Nanobody design against an archaeal DUF1801 domain-containing protein

The site on this archaeal DUF1801 domain-containing protein mixes arginines with aromatic and aliphatic side chains. A binder has to cover the nonpolar surface while compensating any charged group that it pulls out of water. All structures and outcomes described here were computed, and none was measured in an experiment.

Target sequence: MLRRLRRTIQAAAPDAEEVLSYGMPAFRQRRILVYFAAFKDHCSLFVGSAGVRRQFSAELGPFMTGKGTARFTPDRPLPARLVTRIVKARVAEIAVRRAT

Starting nanobody: QVQLQESGGGLVQAGGSLRLSCTASGRTSSDFAMGWFRQAPGKEREFVATVFEIIGRTDYADSVKGRFTISRDNAKNTVYLQMNSLKPEDTAVYYCAAHDDDGDLKGNDADYWGQGTQVTVSS

Here is the predicted structure of the unmutated complex.
């Protein structure tokens, strides 16, 4: 599942690079876009930005298991379109923050 | 805006322990990554430790791993640095720092900085 997640994020943010932060994979374009990890029985996407979490709260709600953490499995994947929109919103948020 | 206030610095003999505290006030959030940097005279400020509760993770500089422990009390908006087995090389001004939106305190400019607290470790 993480290979598809990586491809989706990279397509949404082609200038981003994959890094390790807190020993966890993440994509960064100036600031962290999202963190992600594989666990024994699921994967997680961590959305650190409070603003992005608020913007997508309705769509993320079914996947949320804690503050900022969206859990998904092969049986209940995160929709690629949702991941794309989250990543693009975060890229835009970072761009506005830098300009000011 | 957020203000960070450090406390707990002081003079300690090598092998000793100190516990630093940093309390955040203002428009705070448990979403902030918080952490510690330090700067010895004539050196660049260096990363020490960070905690980011959103992902449930901490990170440490290699030079302090195993000796220092970072923890956070979200109810008090306070982060702690327990420093054990202190060495003279740990002598520095310790700065609290916070990031309000991405958690990667180690690699980036922090959004907020404290004024620093001196830690001096004598041999």
């Amino acid at each position: 599942m993480l290979r598809r997640l990586r491809r989706t994020i990279q397509a949404a943010a082609p200038d981003a690079e994959e890094v390790l932060s807190y020993g966890m994979p993440a994509f960064r374009q100036r600031r962290i876009l999202v963190y992600f990890a594989a666990f024994k029985d699921h994967c997680s996407l961590f959305v650190g930005s409070a603003g992005v979490r608020r913007q997508f709260s309705a769509e993320l709600g079914p996947f949320m298991t804690g503050k900022g953490t969206a859990r998904f499995t092969p049986d209940r994947p995160l929709p690629a379109r949702l991941v794309t929109r989250i990543v693009k919103a975060r890229v835009a948020e970072i761009a506005v923050r830098r300009a000011t | 805006q957020v203000q960070l206030q450090e406390s707990g610095g002081g003079l300690v003999q090598a092998g000793g322990s100190l516990r630093l505290s940093c309390t955040a006030s203002g428009r705070t959030s448990s979403d902030f990554a918080m952490g510690w940097f330090r700067q010895a005279p004539g050196k660049e400020r260096e990363f020490v430790a960070t905690v980011f509760e959103i992902i449930g993770r901490t990170d440490y500089a290699d030079s302090v791993k195993g000796r220092f422990t970072i923890s956070r009390d979200n109810a008090k908006n306070t982060v702690y640095l327990q420093m054990n087995s202190l060495k003279p090389e740990d002598t520095a001004v310790y700065y609290c720092a916070a990031h309000d939106d991405d958690g990667d305190l180690k690699g980036n400019d922090a959004d907020y900085w404290g004024q620093g607290t001196q830690v001096t470790v004598s041999s």

Numbering runs sequentially along each chain and follows no antibody scheme. Substitutions are always in the nanobody, and each mutant was built from and compared with the working design, the best one up to that point.

In the starting model, Thr50, Phe52, Ile55 and Arg57 of CDR2 gathered around the target's Tyr22. Aspartates in CDR3 paired with the target's Arg28, Arg31, Arg90 and Arg97, and Asp31 of CDR1 paired with its Arg53.

1. Thr50Ile/Val51Leu ranked worse. In CDR2, Thr50 had packed against the target's Tyr22 and hydrogen-bonded to it, while Val51 only grazed that ring. The mutant could not be placed reliably, but isoleucine has no hydroxyl to keep the bond, a plausible cost.

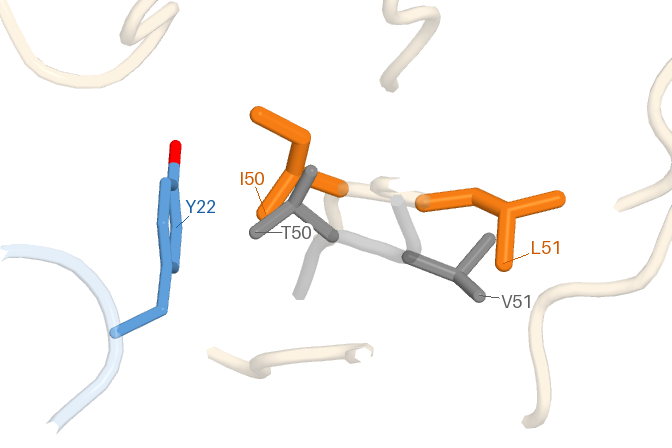
Thr50Ile/Val51Leu beside the target's Tyr22, with old side chains in gray, new ones in orange and target residues in blue. The close-ups each come from a single predicted structure, whose polar contacts are dashed; a bond that most other predictions lack is treated as absent in the text.

2. Asp100Gly/Asp109Asn left computed binding about level, and was not kept. Glycine gave up the CDR3 salt bridge to the target's Arg97, and position 109 stayed at the fringe of its Arg31. The bridge may have been dispensable because the binder's Asp101 and Asp111 also paired with Arg97.

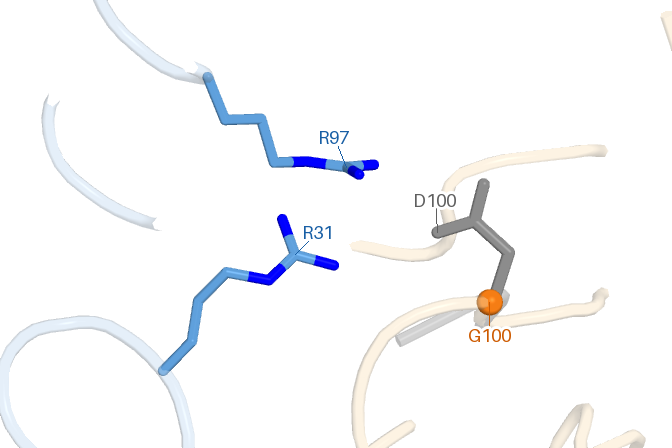
Asp100Gly with the target's Arg31 and Arg97.

3. With Asp102Ile/Gly107Asp, predicted affinity fell. Asp102 in CDR3 had hydrogen-bonded to the backbone of the target's Ile32, which an isoleucine side chain cannot do. Gly107 had scarcely met the target's Arg28, but replacing it may have restricted the loop. No dependable pose emerged to distinguish these explanations.

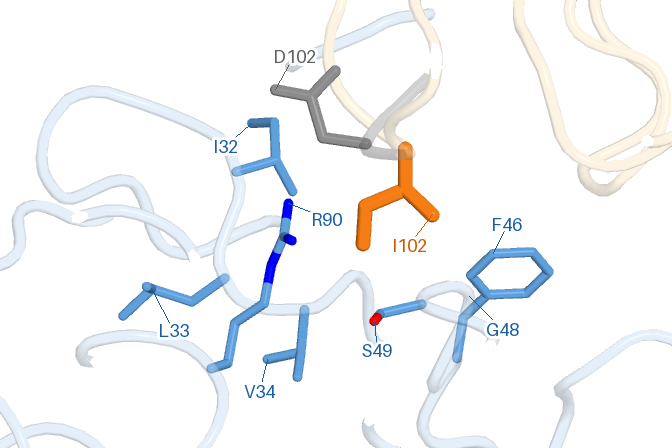
Asp102Ile near the target's Ile32, Phe46, Gly48 and Arg90.

4. Asp101Asn/Asp104Asn ranked far worse. Asp101 had formed salt bridges with the target's Arg31, Arg90 and Arg97, and Asp104 with its Arg28. Asparagine keeps roughly the same shape without the charge, so lost electrostatic attraction was the likely cause, although the mutant's pose was uncertain.

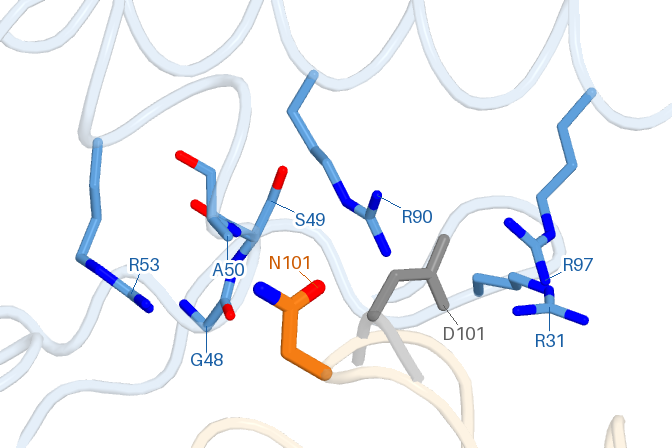
Asp101Asn, laid onto the earlier design's pose, near the target's Arg31, Arg90 and Arg97.

5. Computed binding went up with Phe52Met/Ile55Leu, which became the working design. Phe52 had rested on the target's Tyr22 and Tyr35, and Met52 extended that contact to Met24 and Phe46. Ile55 had touched all of these, whereas Leu55 kept only Phe46. Flexible methionine may have filled the nonpolar patch better than a rigid ring, though the substitutions were not separated. In CDR3, Asp102 left the target's Ile32 for Phe46 and Gly48.

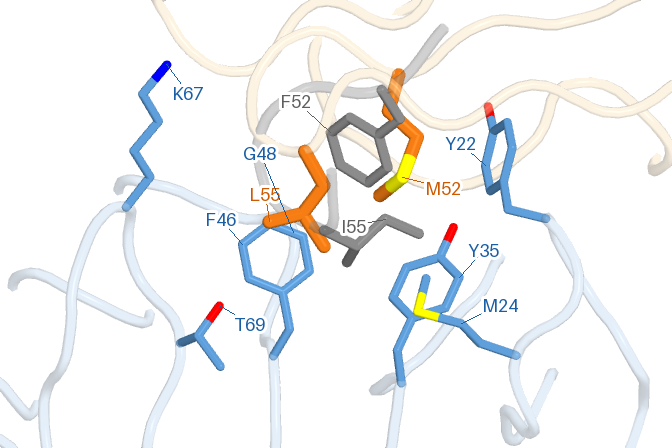
Phe52Met/Ile55Leu against the target's Tyr22, Met24, Tyr35 and Phe46.

6. Leu55Ile/Asp102Ser lowered predicted affinity. The restored isoleucine still lay against the target's Phe46. Ser102 hydrogen-bonded to the target's Arg90, but lacked the aspartate's contact with Phe46 and its backbone bond to Gly48. The binder's Asp31 also lost its bridge to Arg53, and Met52 its contact with Met24, so the cost may have been spread across the interface.

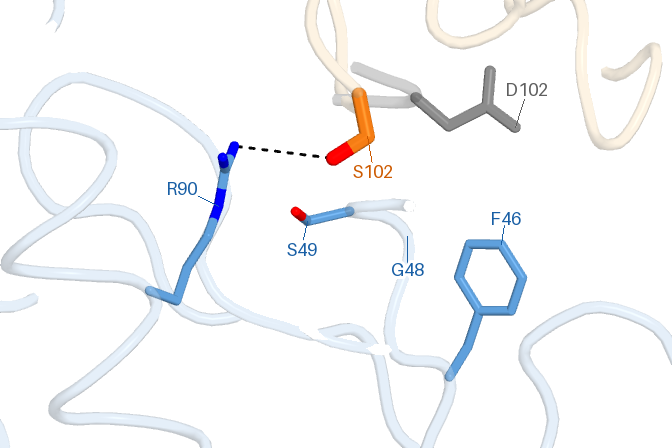
Asp102Ser with the target's Phe46, Gly48, Ser49 and Arg90.

7. Ala33Pro/Asp111Asn sent computed binding sharply down. Asp111 in CDR3 had bridged the target's Arg31 and Arg97, while Ala33 in CDR1 only brushed its Tyr22. The model settled on no reliable pose. Either the missing charge or proline's constraint on the backbone could have been responsible.

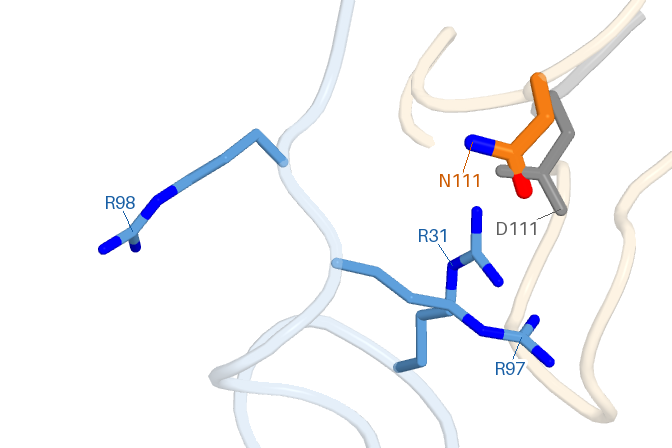
Asp111Asn, laid onto the earlier design's pose, near the target's Arg31, Arg97 and Arg98.

8. Predicted affinity fell steeply with Arg57Gly/Gly103Pro. Arg57 in CDR2 had covered the target's Tyr22 and Met24 and hydrogen-bonded to the Tyr22 backbone, nearly all of which glycine gave up. Pro103 made more contact than Gly103 had, reaching the target's Ile32, Tyr35 and Gly48, but Met52 came away from Met24 and Tyr35. The added CDR3 contacts apparently could not offset looser CDR2 packing.

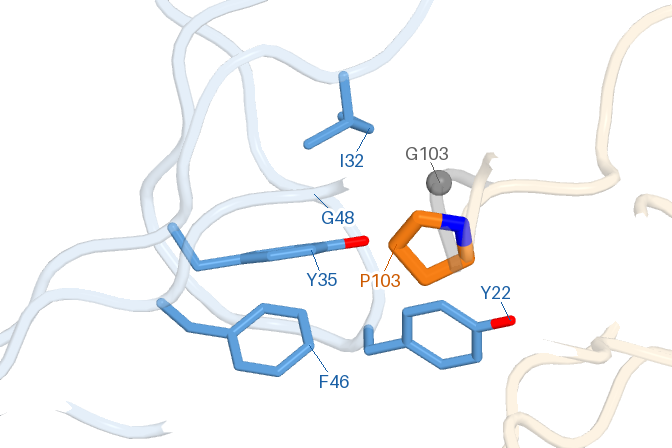
Gly103Pro among the target's Tyr22, Ile32, Tyr35 and Gly48.

9. Asp102Phe/Ala110Val ranked worse. The new CDR3 ring reached beyond the target's Phe46 and Gly48 to Ile32, Tyr35 and Val47, while Val110 lost alanine's faint contact with Arg31. The pose shifted, breaking Thr50's hydrogen bond to the target's Tyr22 and pulling Met52 off Phe46. The ring may have won its space at CDR2's expense.

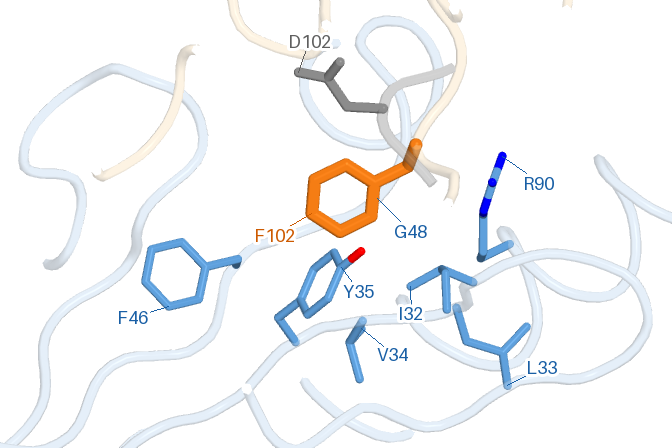
Asp102Phe among the target's Ile32, Tyr35, Phe46 and Gly48.

10. His99Trp/Ala110Trp brought a large drop in computed binding. In CDR3, His99 had leaned on the target's Arg31, and Ala110 had been just within its reach. Two bulky indoles may have crowded this arginine, but the pose was too uncertain to confirm that.

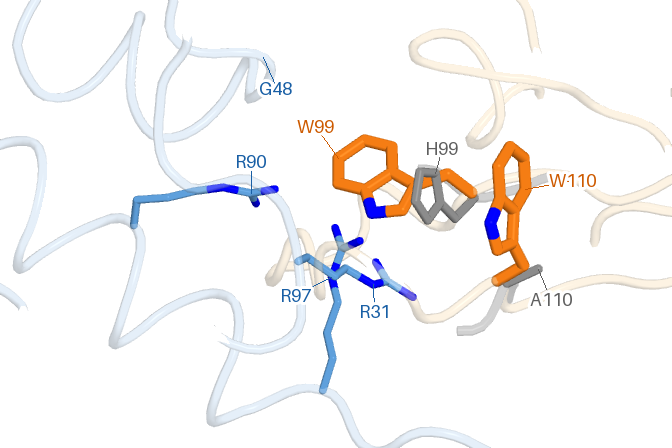
His99Trp/Ala110Trp, laid onto the earlier design's pose, near the target's Arg31, Arg90 and Arg97.

11. For His99Asn/Ala110Val, predicted affinity rose, and the mutant became the working design. Asn99 had less contact with the target's Arg31 than histidine had, and Val110 remained marginal, so their own contacts did not explain the gain. Elsewhere, Asp109 formed a salt bridge with the target's Arg28 and Leu55 reached its Met24. The benefit may have come indirectly, through the way the loops settled.

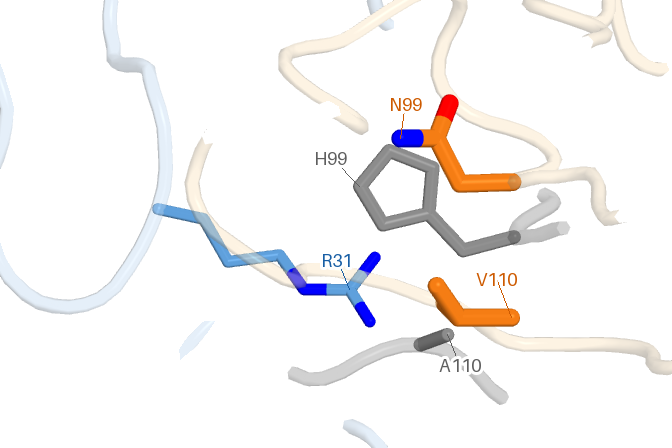
His99Asn/Ala110Val beside the target's Arg31.

12. Ile54Leu/Asp109Ser ranked far below the working design. Ile54 in CDR2 had packed against the target's Phe46 and Lys67. Leucine touched Lys67 and Gly68 instead, and Met52 lost Phe46 as well. Ser109 kept neither the bridge to the target's Arg28 nor the contact with Arg31, so both nonpolar packing and charge pairing probably suffered.

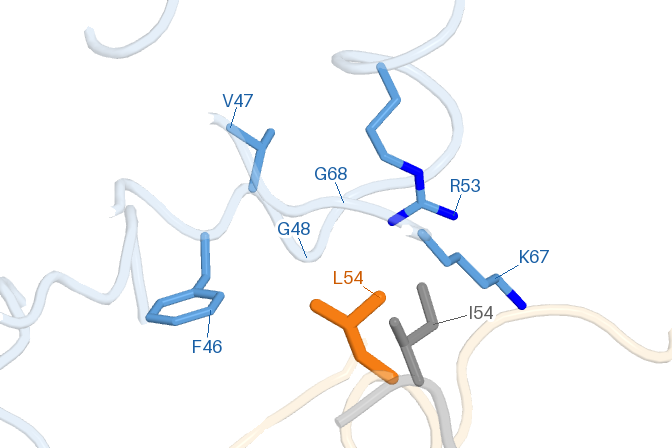
Ile54Leu near the target's Phe46, Lys67 and Gly68.

13. Computed binding went down substantially with Ser30Ile/Leu55Val. Ser30 in CDR1 had hardly touched the target's Ala50, and isoleucine found no stable partner. Val55 still met the target's Met24 and Phe46, perhaps less snugly than the longer leucine. The binder's Asp101 came near the like-charged Glu93 of the target, but the contacts only partly accounted for so large a loss.

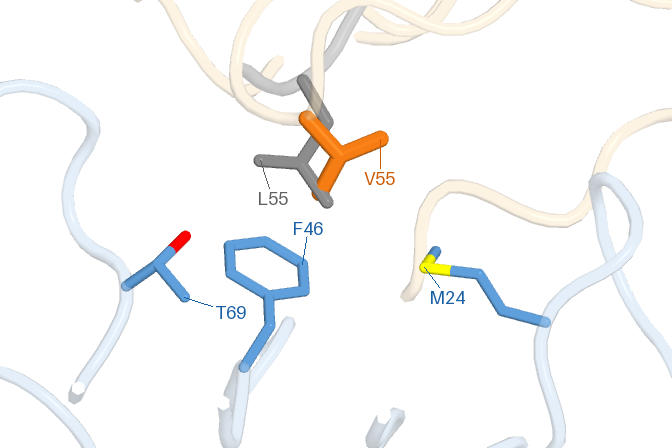
Leu55Val with the target's Met24, Phe46 and Thr69.

14. Val51Ile/Asp109Asn caused a steep fall in predicted affinity. Position 51 stayed peripheral to the target's Tyr22, while Asn109 lost the bridge to its Arg28, and Met52 slipped off its Met24. Asp109Asn had been tolerated in mutant 2, when that bridge did not yet exist, which suggested that the charge mattered once it had a partner.

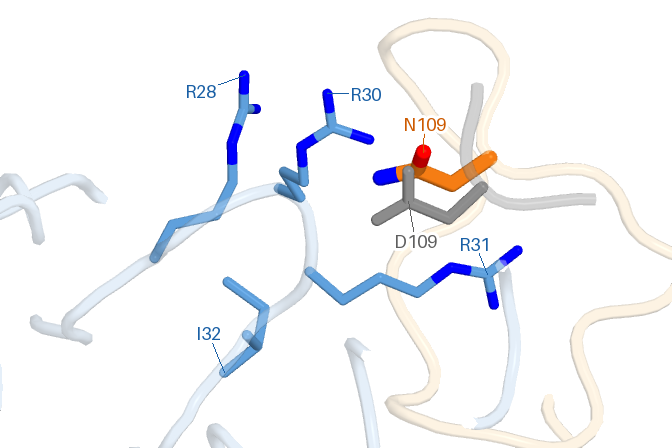
Asp109Asn near the target's Arg28, Arg30 and Arg31.

15. Gly103Ser/Asp104Pro ranked much worse. Ser103 traded glycine's backbone hydrogen bond to the target's Tyr22 for a bond to the Ile32 backbone. Pro104 packed on Tyr22 and Ile32 but could not pair with Arg28, and the binder's Asp109 switched to the target's Arg98. Arg28 was thus left without its acidic partners, a likely penalty.

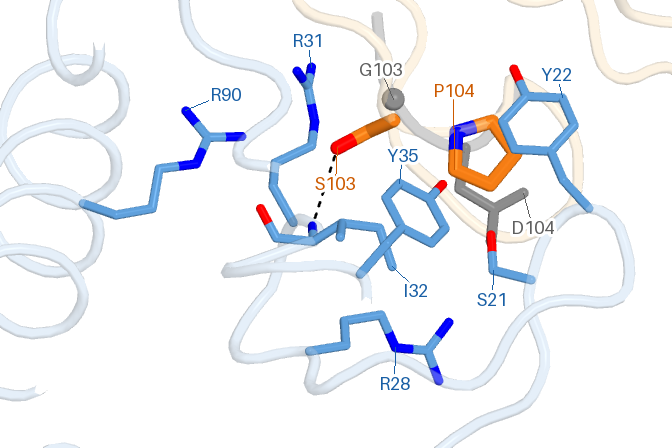
Gly103Ser/Asp104Pro near the target's Tyr22, Arg28, Arg31 and Ile32.

16. With Asp102Ser/Asp109Ser, computed binding dropped a long way. Asp102 had been only lightly engaged in this working design, and Ser102 added a backbone hydrogen bond to the target's Tyr35. Ser109 again forfeited the bridge to the target's Arg28. Removing two negative charges probably weakened attraction to this basic surface.

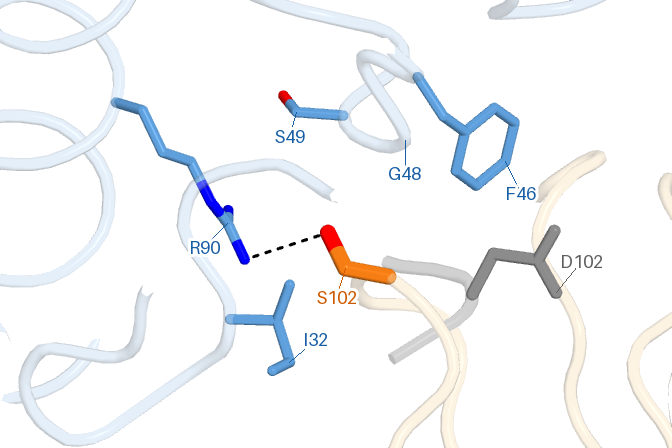
Asp102Ser near the target's Ile32, Phe46, Gly48 and Arg90.

17. Thr50Met/Asp111Tyr ranked far worse. Met50 still packed on the target's Tyr22 but without threonine's hydrogen bond. Tyr111 lay against the target's Arg31 and Arg97 and hydrogen-bonded to Arg31, in place of the aspartate's salt bridges, and Asp109 lost its bridge to Arg28. Neutral contact seemed a poor replacement for these polar pairings.

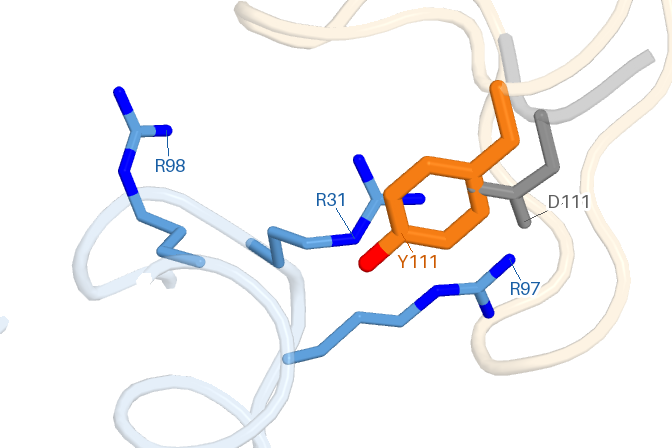
Asp111Tyr with the target's Arg31, Arg97 and Arg98.

18. Predicted affinity fell with Asp31Asn/Ile54Glu. Asn31 in CDR1 lost the salt bridge to the target's Arg53. Glu54 kept isoleucine's contacts with the target's Phe46 and Lys67 and hydrogen-bonded to the Gly68 backbone, but formed no salt bridge with the lysine. The lost ion pair and a charge placed beside an aromatic ring could both have contributed.

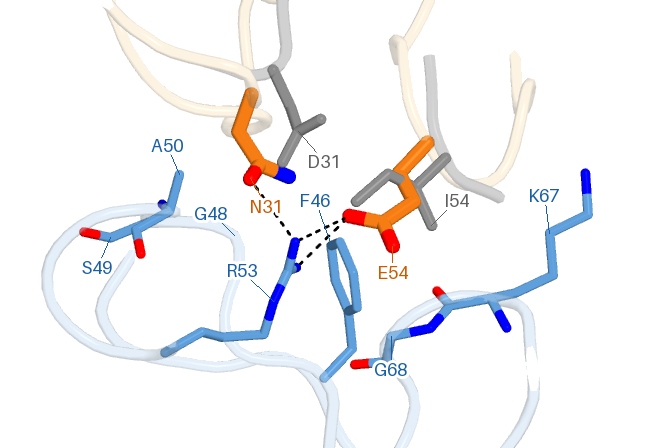
Asp31Asn/Ile54Glu near the target's Phe46, Arg53, Lys67 and Gly68.

The best design overall was mutant 11, carrying Phe52Met/Ile55Leu/His99Asn/Ala110Val. It ranked far better than the starting nanobody, and its interface was modelled with moderate confidence.

Final nanobody: QVQLQESGGGLVQAGGSLRLSCTASGRTSSDFAMGWFRQAPGKEREFVATVMEILGRTDYADSVKGRFTISRDNAKNTVYLQMNSLKPEDTAVYYCAANDDDGDLKGNDVDYWGQGTQVTVSS

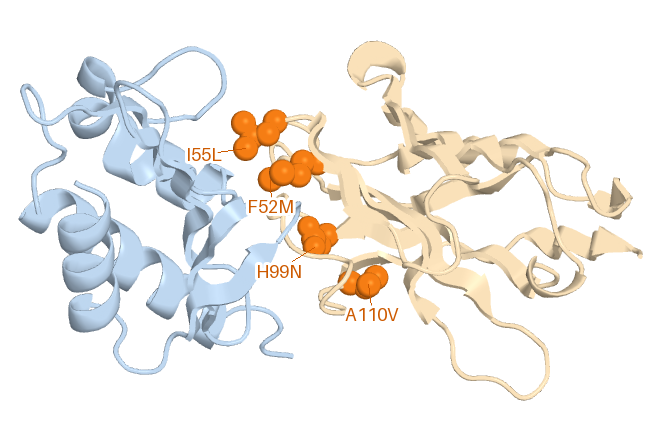
The final complex, with the target in pale blue, the nanobody in pale orange and the side chains that differ from the start as orange spheres.

Because substitutions came in pairs, preferences at single positions remained inferences. The predictions favored nonpolar CDR2 side chains over the target's Tyr22, Met24, Tyr35 and Phe46, namely Met52, Ile54 and Leu55. They also favored hydrogen bonds to Tyr22 from the binder's Thr50, Arg57 and Gly103 backbone.

The target's arginines were best served by aspartates: Asp101 for Arg31 and Arg90, Asp104 and Asp109 for Arg28, Asp111 for Arg31 and Arg97, and Asp31 for Arg53. Asp100 appeared dispensable in the starting design, and modest side chains were preferred at binder positions 99 and 110. The predictions argued against neutralizing the other paired aspartates, introducing prolines into the loops, or adding bulky rings to CDR3, even where these made new contacts.